# Designing a minibinder for an Actinomycetota tyrosine phosphatase family protein

Target sequence: MSAIKVPAHAWIVPGSLAIAERPGGGGRSHRVARRNAEMAWWHEQGVRTIVSAMRSHHALTEYARLGYGTRWFPLKDAVQARGEIPQLADEVAQLIACEPGAVLVHCDRVSEWLAAIDAAIRLRLGLAADVGAAFEQAGADGMPVGDLARELLDPWSVLPPAA

Starting minibinder: MTEVERVGEEVLAAVERLEAVERRLVEESGGSEPLHIYLMRSPEYNRAFIAAVRKALELKAAIRRANGEDPSAAAASQ

The two are predicted to dock like this:
Amino acid sequence: MSAIKVPAHAWIVPGSLAIAERPGGGGRSHRVARRNAEMAWWHEQGVRTIVSAMRSHHALTEYARLGYGTRWFPLKDAVQARGEIPQLADEVAQLIACEPGAVLVHCDRVSEWLAAIDAAIRLRLGLAADVGAAFEQAGADGMPVGDLARELLDPWSVLPPAA
Amino acid sequence: MTEVERVGEEVLAAVERLEAVERRLVEESGGSEPLHIYLMRSPEYNRAFIAAVRKALELKAAIRRANGEDPSAAAASQ
């Protein structure tokens, strides 16, 4: 593929934590050759662990085959995601603190799901003082912030309901 | 003392504080809910956790500076 573009992404913590669409493109746009090229590019950026929020774990097998550490926090619907996103944010914070390599977090595509993840991570890391500031920063990262993203983080940030 | 060594010691101090808070909260836990949920509900735990993570990120930036890399991420986040 002579015209491989850098995947749509942002660095929440430059050199340590990136957030992006699925390597290889999301949905019907996904291509294995593009994925392989983008995965090589991520490795060059220092990424060594990939955290997937996709419903399917299939991509994790390919990431592991390529030598990446992997984590999976599937987001299936808004109710389930309210509980899953705090755990994802907590794990990401631990990964970037404890591992020397960078972490890539991704969904299928740039979406309000990814916006909520971006904001939740920023809250967990103390990079934003409140939900409003976190979403402003996610918007600056190019994330579509709307009613769904806000619903996914309402009423908490890192305080899930009692198990 | 180099920047890496100084910040490294600060990371260790922050981790020790976090572990002390965790141990106390574990001892106070009644066992009626999973430990990770109990810890996540504690503002004291969360403050200690954020402090430790932020110091660890500072250390990563210091290592990059010592290696001659541009630490733009760390400088922007200060």

All structures and binding effects here are model predictions, and experiments might show something different.

## Round 1: arginine 54 to glutamine, alanine 56 to glycine, serine 72 to asparagine, alanine 74 to proline

Problem: On the binder's third helix, Arg54 hydrogen-bonds to target Gly126's backbone and Ala56 rests against target Ala97. Ser72 and Ala74, in the tail loop, make no lasting contact. What do these substitutions do?

Solution: Predicted affinity is higher, and this becomes the parent sequence. The binder shifts: Gln54 bonds to target Leu125's backbone, Gly56 only grazes Ala97, and Val53 meets target Ala93. Asn72 lies against target Pro14 and forms a backbone-to-backbone bond with Gly15, while Pro74 meets target Gly15, Gln45 and Gly46. Anchoring the tail may help, though no substitution can be credited alone.

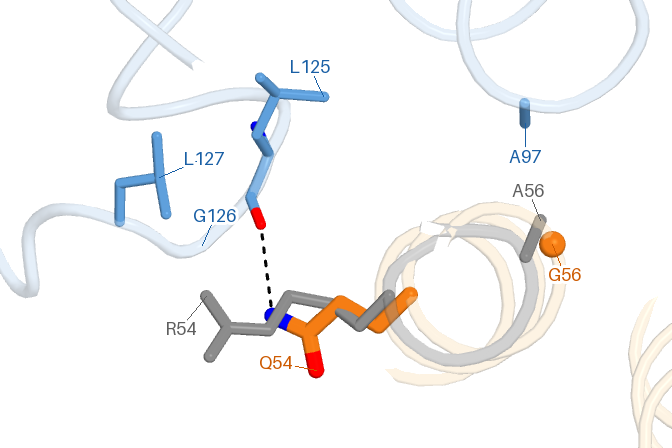
Positions 54 and 56 change to glutamine and glycine near target Ala97, Leu125, Gly126 and Leu127, with old side chains gray, new ones orange and target residues blue. Dashes in these pictures mark polar contacts in a single prediction; the discussion ignores those that don't recur across predictions.

## Round 2: glutamate 9 to leucine

Problem: Glu9, on the first helix, lies outside the interface. Does removing its charge matter?

Solution: Predicted affinity is about the same, so the parent stays. Leu9 is also out of contact, which probably explains the indifference.

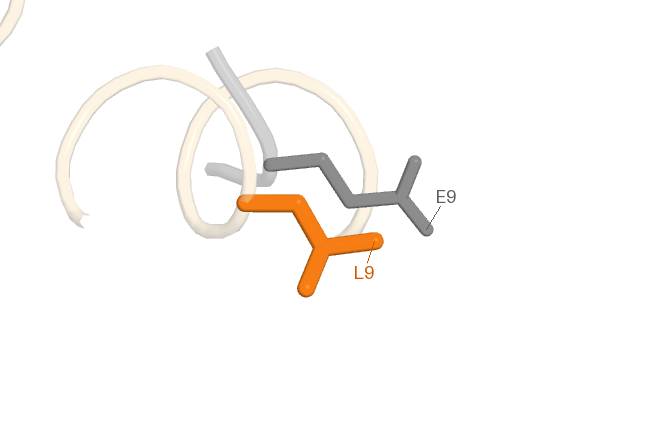
Glutamate 9 to leucine, with no target residue nearby.

## Round 3: asparagine 72 to glycine

Problem: Asn72 touches target Pro14 and bonds to Gly15 through its backbone. Can glycine do the same?

Solution: Predicted affinity is lower, and the parent is kept. Gly72 lets go, and Pro74 loses target Gly15. Glycine's flexibility and missing side chain probably loosen the tail.

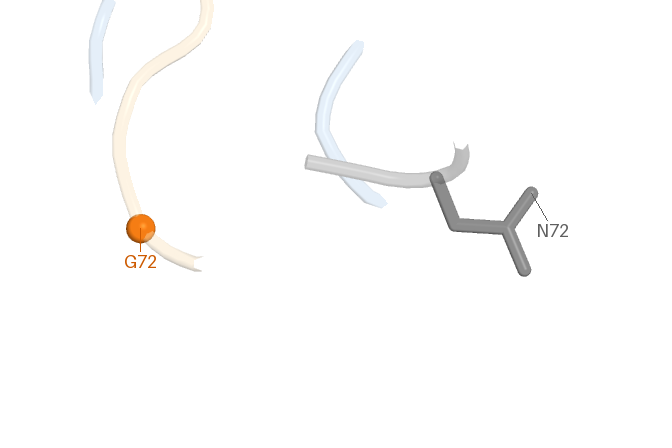
Asparagine 72 to glycine, with the old binder overlaid on the new pose.

## Round 4: phenylalanine 49 to asparagine, leucine 57 to isoleucine, asparagine 72 to serine, serine 77 to asparagine

Problem: On the third helix, Phe49 nestles among target Asp90, Ala93, Gln94 and Arg124, and Leu57 meets target Ile96. In the tail, Asn72 holds target Pro14 and Gly15, and Ser77 grazes target Arg48. How does the variant fare?

Solution: It is rejected, with much lower predicted affinity. No reliable placement emerges. Losing the broad aromatic surface at 49 is one plausible cause.

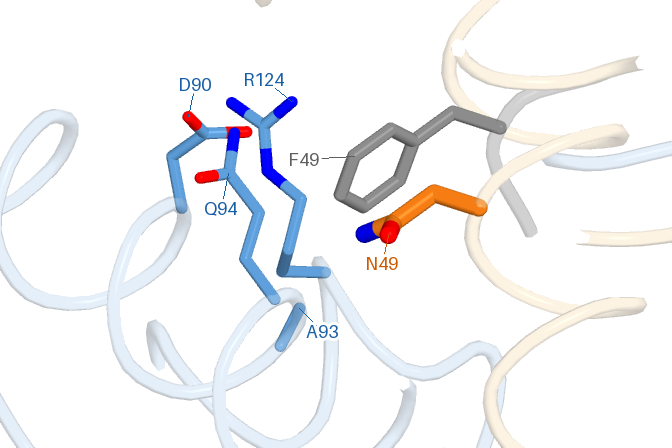
Phenylalanine 49 to asparagine, beside target Asp90, Ala93, Gln94 and Arg124.

## Round 5: proline 43 to glutamine, isoleucine 50 to leucine, leucine 57 to glutamine, alanine 75 to valine

Problem: Along the third helix, Pro43 meets target Pro160, Ile50 covers target Leu125 and Gly126, and Leu57 touches target Ile96. The tail's Ala75 brushes target Gly46, Arg48, Pro100 and Gly101. What follows?

Solution: Predicted affinity is far lower, so the parent stands. The binder's position is uncertain, but polar glutamines may suit these nonpolar patches poorly.

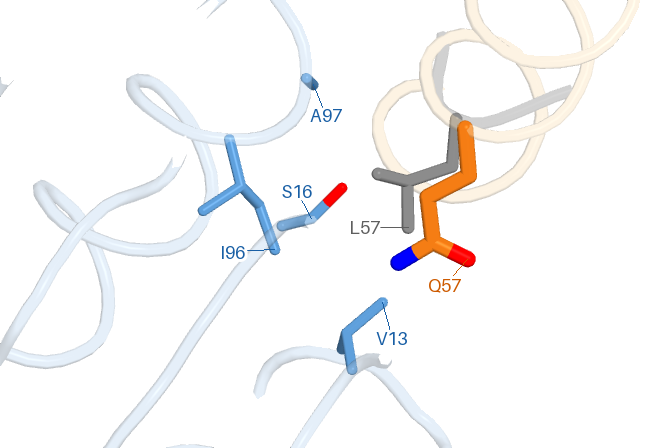
Leucine 57 to glutamine, overlaid on the earlier pose near target Val13, Ser16, Ile96 and Ala97.

## Round 6: alanine 73 to glycine

Problem: Ala73, in the tail, just reaches target Gly15. Does its methyl group matter?

Solution: The parent stays, as predicted affinity hardly moves. Gly73 makes no contact and Pro74 leaves target Gly15 and Gly46, but Lys60 gains a bond to target Gly101's backbone, perhaps compensating.

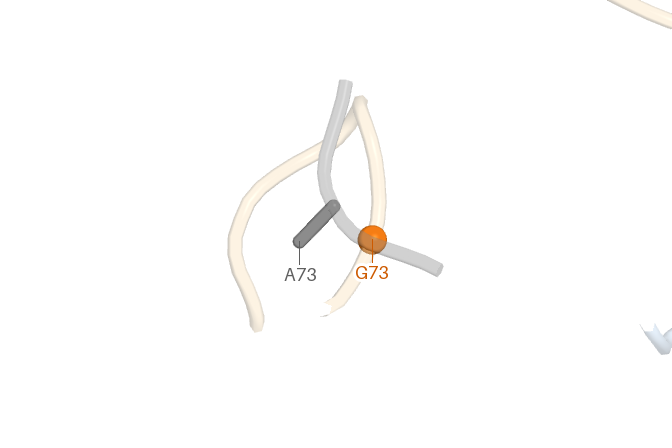
Alanine 73 to glycine, with no target residue nearby.

## Round 7: tyrosine 45 to lysine, phenylalanine 49 to tyrosine, leucine 57 to asparagine, arginine 64 to leucine

Problem: On the third helix, Tyr45 grazes target Arg124, Phe49 occupies its patch beside that residue, Leu57 meets target Ile96, and Arg64 bonds to target Gly15's backbone. What happens when all change?

Solution: Predicted affinity is lower, and the variant is dropped. The binder sits differently: Lys45 brushes target Pro14 and Ser16, Tyr49 meets target Val13 and Pro14, Asn57 bonds to target Gly126's backbone, and Leu64 hangs free. These contacts apparently cannot replace the original set.

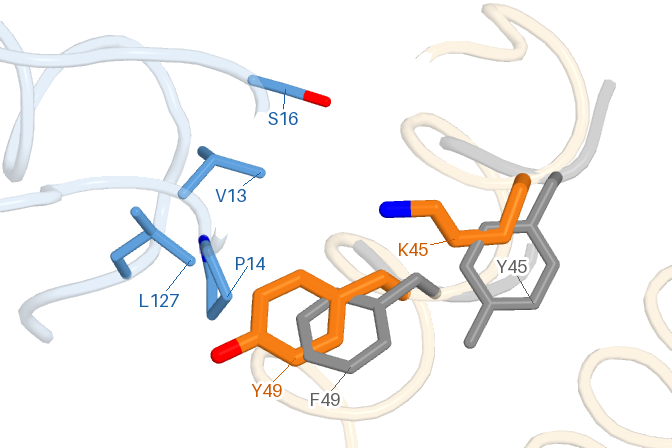
Tyr49 and Lys45 near target Val13, Pro14, Ser16 and Leu127, with the old binder overlaid on the new pose.

## Round 8: glycine 56 to tyrosine, alanine 73 to serine

Problem: Helical Gly56 skims target Ala97, and the tail's Ala73 skims target Gly15. What do larger side chains bring?

Solution: Much lower predicted affinity leaves the parent in place. The model cannot settle on an arrangement, possibly because tyrosine crowds target Ala97.

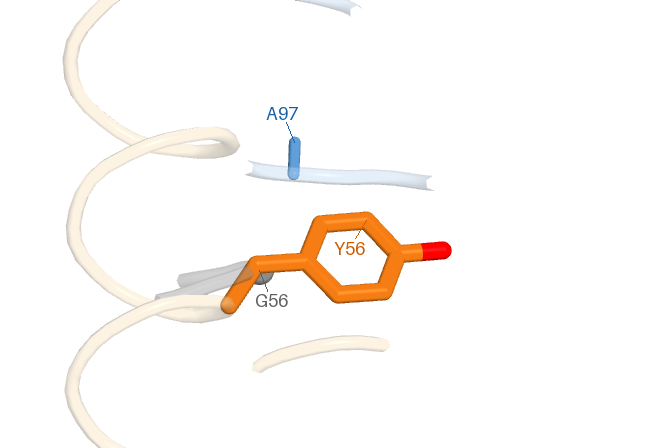
Glycine 56 to tyrosine, beside target Ala97.

## Round 9: isoleucine 37 to valine, glutamate 69 to leucine

Problem: Neither Ile37, on the second helix, nor Glu69, in the tail, holds the target. Can they influence binding?

Solution: Predicted affinity is higher, making this the parent sequence. Neither new residue holds the target either, so contacts do not explain the gain.

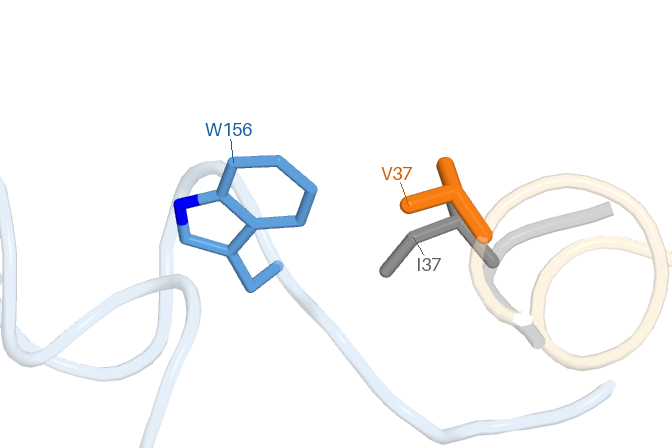
Isoleucine 37 to valine, near target Trp156.

## Round 10: asparagine 72 to glycine

Problem: In this parent, Asn72 leans on target Pro14. How does glycine fare now?

Solution: Predicted affinity is again lower, and asparagine stays. Gly72 loses the contact, supporting the idea that this residue tethers the tail.

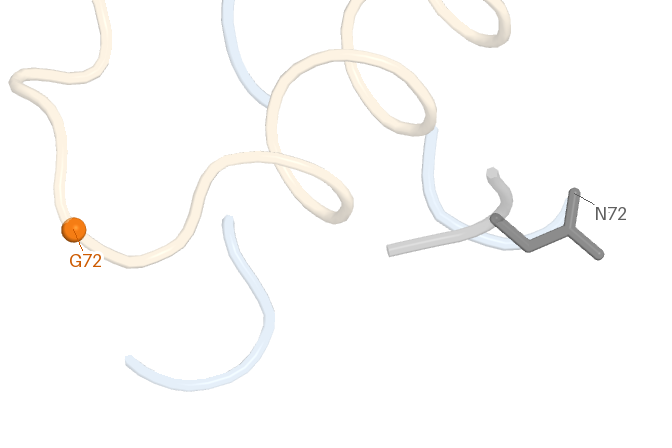
Asparagine 72 to glycine, with the old binder superimposed on the new pose.

## Round 11: asparagine 46 to tryptophan

Problem: Asn46, early in the third helix, hydrogen-bonds to target Arg124. Is a large ring a good trade?

Solution: Predicted affinity is far lower, so the parent remains. Trp46 reaches target Leu123, Trp156 and Leu159, but the Arg124 bond disappears and Asn72 leaves target Pro14. A small polar partner seems to matter more here than added hydrophobic surface.

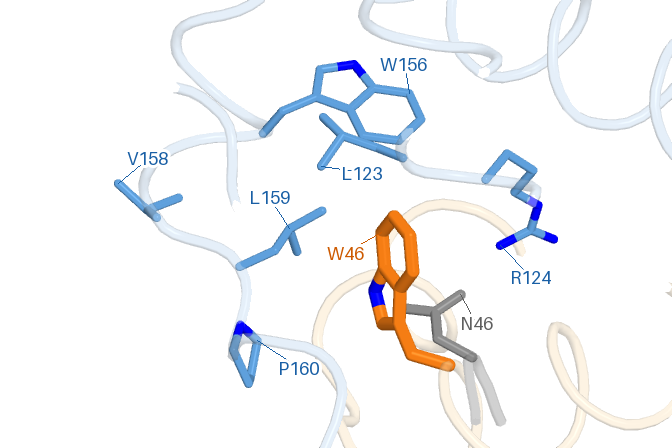
Asparagine 46 to tryptophan, among target Leu123, Arg124, Trp156, Val158, Leu159 and Pro160.

## Round 12: alanine 75 to proline

Problem: The tail's Ala75 lightly touches target Pro100 and Gly101. What does a more rigid residue do?

Solution: This variant has higher predicted affinity and becomes the parent sequence. Pro75 only brushes target Pro100, but Ser77 now rests on target Gln45. Proline restricts the backbone and may hold the tail in a useful shape.

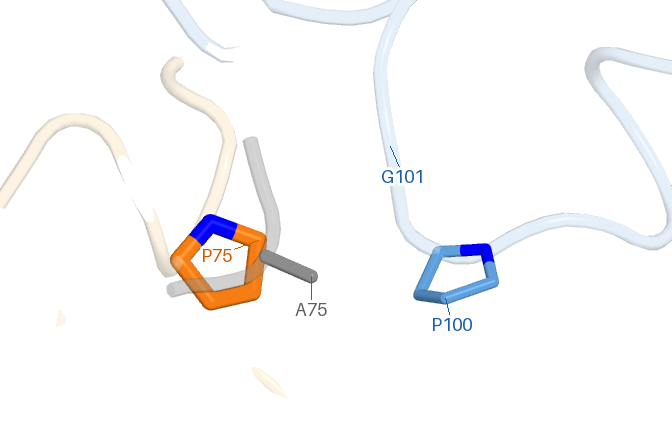
Alanine 75 to proline, beside target Pro100 and Gly101.

## Round 13: glycine 8 to leucine, glutamate 9 to lysine, methionine 40 to arginine, proline 74 to glutamate

Problem: Gly8 and Glu9, on the first helix, are off the interface. Met40, on the second, meets target Pro86, and Pro74 covers target Gly15 and Gly46. What is the combined effect?

Solution: Predicted affinity is much lower, and the parent is retained. Leu8 and Lys9 remain out of contact, Arg40 keeps Pro86, and Glu74 moves to target Pro14. Leu57 gains target Val13 and Lys60 bonds to target Gly101, but hydrogen bonds from Lys60, Arg64 and Asn72 to target Ser16, Pro100 and Gly15, respectively, vanish. Removing the proline may unsettle this region.

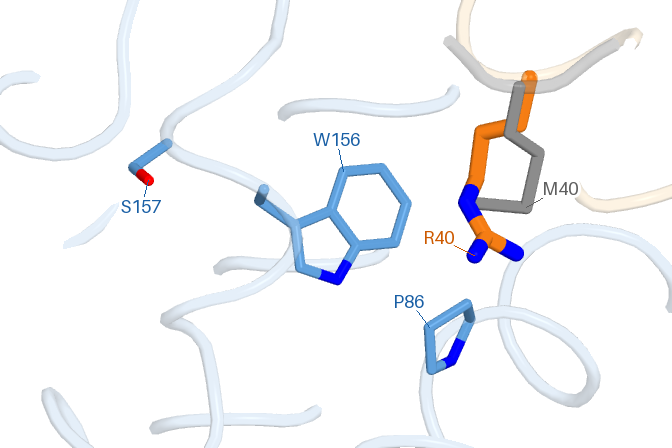
Methionine 40 to arginine, near target Pro86, Trp156 and Ser157.

## Round 14: isoleucine 50 to tyrosine, glutamine 54 to glycine

Problem: One helical turn apart, Ile50 covers target Leu125 and Gly126 while Gln54 bonds to Leu125's backbone. Can this pair be reshaped?

Solution: The variant is discarded for far lower predicted affinity. No dependable complex forms in the model. Tyrosine may be too bulky, and glycine cannot supply the side-chain bond.

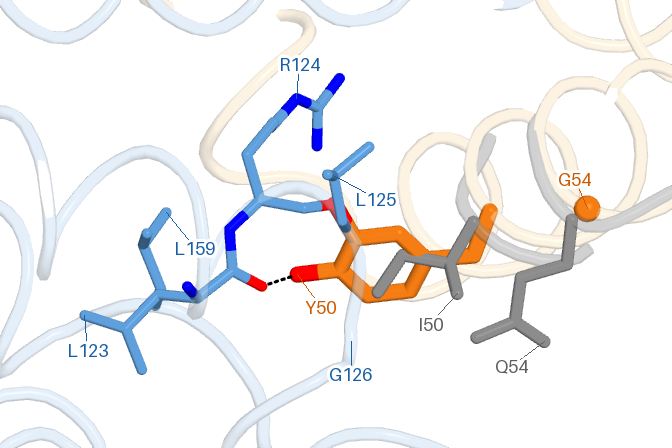
Tyr50 and Gly54 replace isoleucine and glutamine near target Leu123, Arg124, Leu125, Gly126 and Leu159.

## Round 15: phenylalanine 49 to glutamate, serine 77 to tyrosine

Problem: Phe49 lies against target Asp90, Ala93, Gln94 and Arg124, and Ser77 against target Gln45. Could glutamate pair with that arginine?

Solution: Predicted affinity is far lower, leaving the parent unchanged. The binder relocates, and neither new residue holds the target. Glutamate lacks the ring's surface and may be repelled by target Asp90.

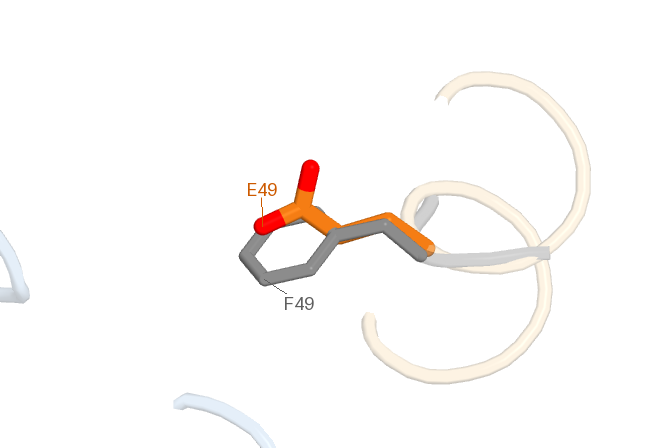
Phenylalanine 49 to glutamate, with the old binder overlaid on the new pose.

## Round 16: asparagine 46 to lysine, leucine 57 to phenylalanine, asparagine 72 to serine, alanine 73 to aspartate

Problem: Asn46 bonds to target Arg124, Leu57 meets target Ile96, Asn72 holds target Pro14 and Gly15, and Ala73 grazes Gly15. How does this set perform?

Solution: The parent stays, since predicted affinity is much lower. In a different orientation, Phe57 merely skims target Pro14, Gly15 and Ser16, and the other new residues lose contact. Repulsion between Lys46 and target Arg124 may contribute.

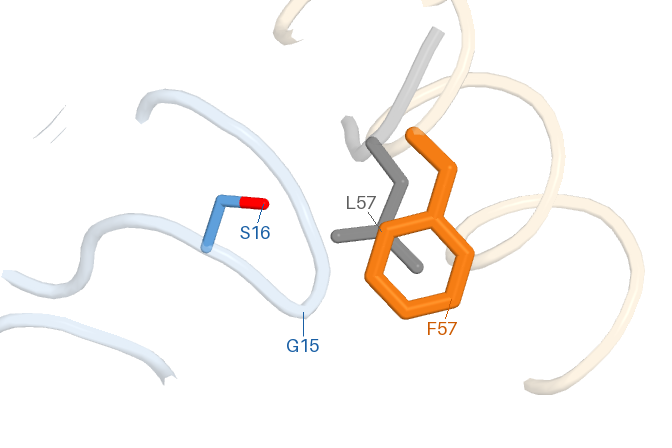
Leucine 57 to phenylalanine near target Gly15 and Ser16, with the old binder overlaid on the new pose.

## Round 17: tyrosine 45 to tryptophan, isoleucine 50 to valine, glycine 56 to valine, lysine 60 to arginine

Problem: On the third helix, Tyr45 grazes target Arg124, Ile50 covers target Leu125 and Gly126, and Gly56 skims target Ala97. Lys60 lies along target Glu99 and Pro100, bonding to Ser16 and the backbones of Ile96 and Glu99. How are these substitutions received?

Solution: Predicted affinity is far lower, and none is kept. The placement is unreliable, but valine may crowd position 56, and arginine's broad tip may not fit where lysine does.

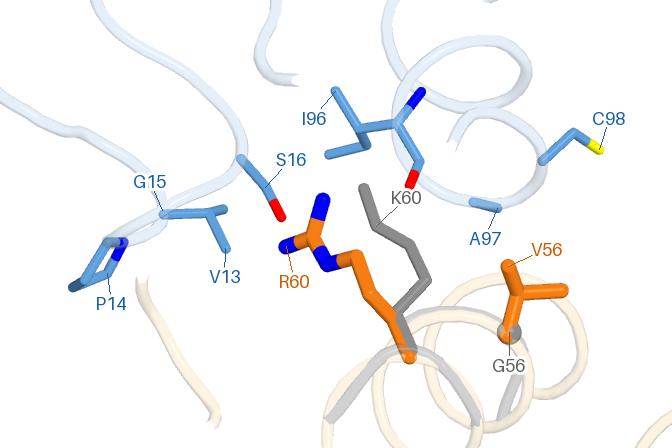
Arg60 and Val56, overlaid on the earlier pose near target Val13, Pro14, Gly15, Ser16, Ile96, Ala97 and Cys98.

## Round 18: phenylalanine 49 to serine, lysine 60 to tyrosine, alanine 76 to tryptophan, serine 77 to threonine

Problem: Phe49 fills its patch by target Ala93, and Lys60 bonds to target Ser16, Ile96 and Glu99. In the tail, Ala76 brushes target Arg48 and Ser77 meets target Gln45. What results?

Solution: With much lower predicted affinity, this variant is set aside. The model finds no convincing fit, plausibly because both the ring at 49 and the amine at 60 are gone.

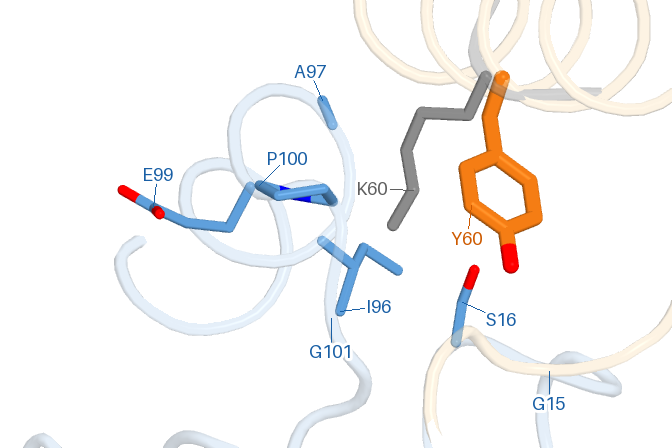
Lysine 60 to tyrosine, overlaid on the earlier pose near target Gly15, Ser16, Ile96, Ala97, Glu99, Pro100 and Gly101.

## What the target wants

The best design comes from round 12 and also carries the substitutions of rounds 1 and 9. Its predicted affinity is far higher than the starting design's, and its interface is modelled with confidence.

Final sequence: MTEVERVGEEVLAAVERLEAVERRLVEESGGSEPLHVYLMRSPEYNRAFIAAVQKGLELKAAIRRANGLDPNAPPASQ

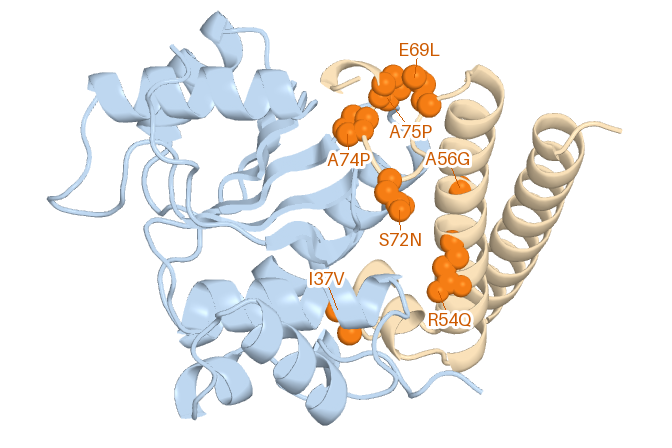
The final complex, with the target pale blue, the binder pale orange and side chains that differ from the start as orange spheres.

The predictions favor an interface carried by the binder's third helix. Its nonpolar residues are Phe49 beside target Ala93 and Gln94, Ile50 over target Leu125 and Gly126, Val53 on target Ala93 and Leu57 on target Ile96. Met40 and Pro43 cover target Pro86 and Pro160. Hydrogen bonds come from Asn46 to target Arg124, Gln54 to target Leu125, Lys60 to target Ser16, Ile96 and Glu99, and Arg64 to target Gly15 and Pro100, mostly through the target's backbone.

They also favor a stiff, anchored tail, with Asn72 at target Pro14 and Gly15, prolines at 74 and 75, and Ser77 at target Gln45.

The clearest things to avoid are tryptophan at 46 and glycine at 72, each tested alone. Polar replacements at 49 or 57, bulk at 56, and departures from Ile50 or Lys60 also accompany lower predicted affinity, though always alongside other substitutions.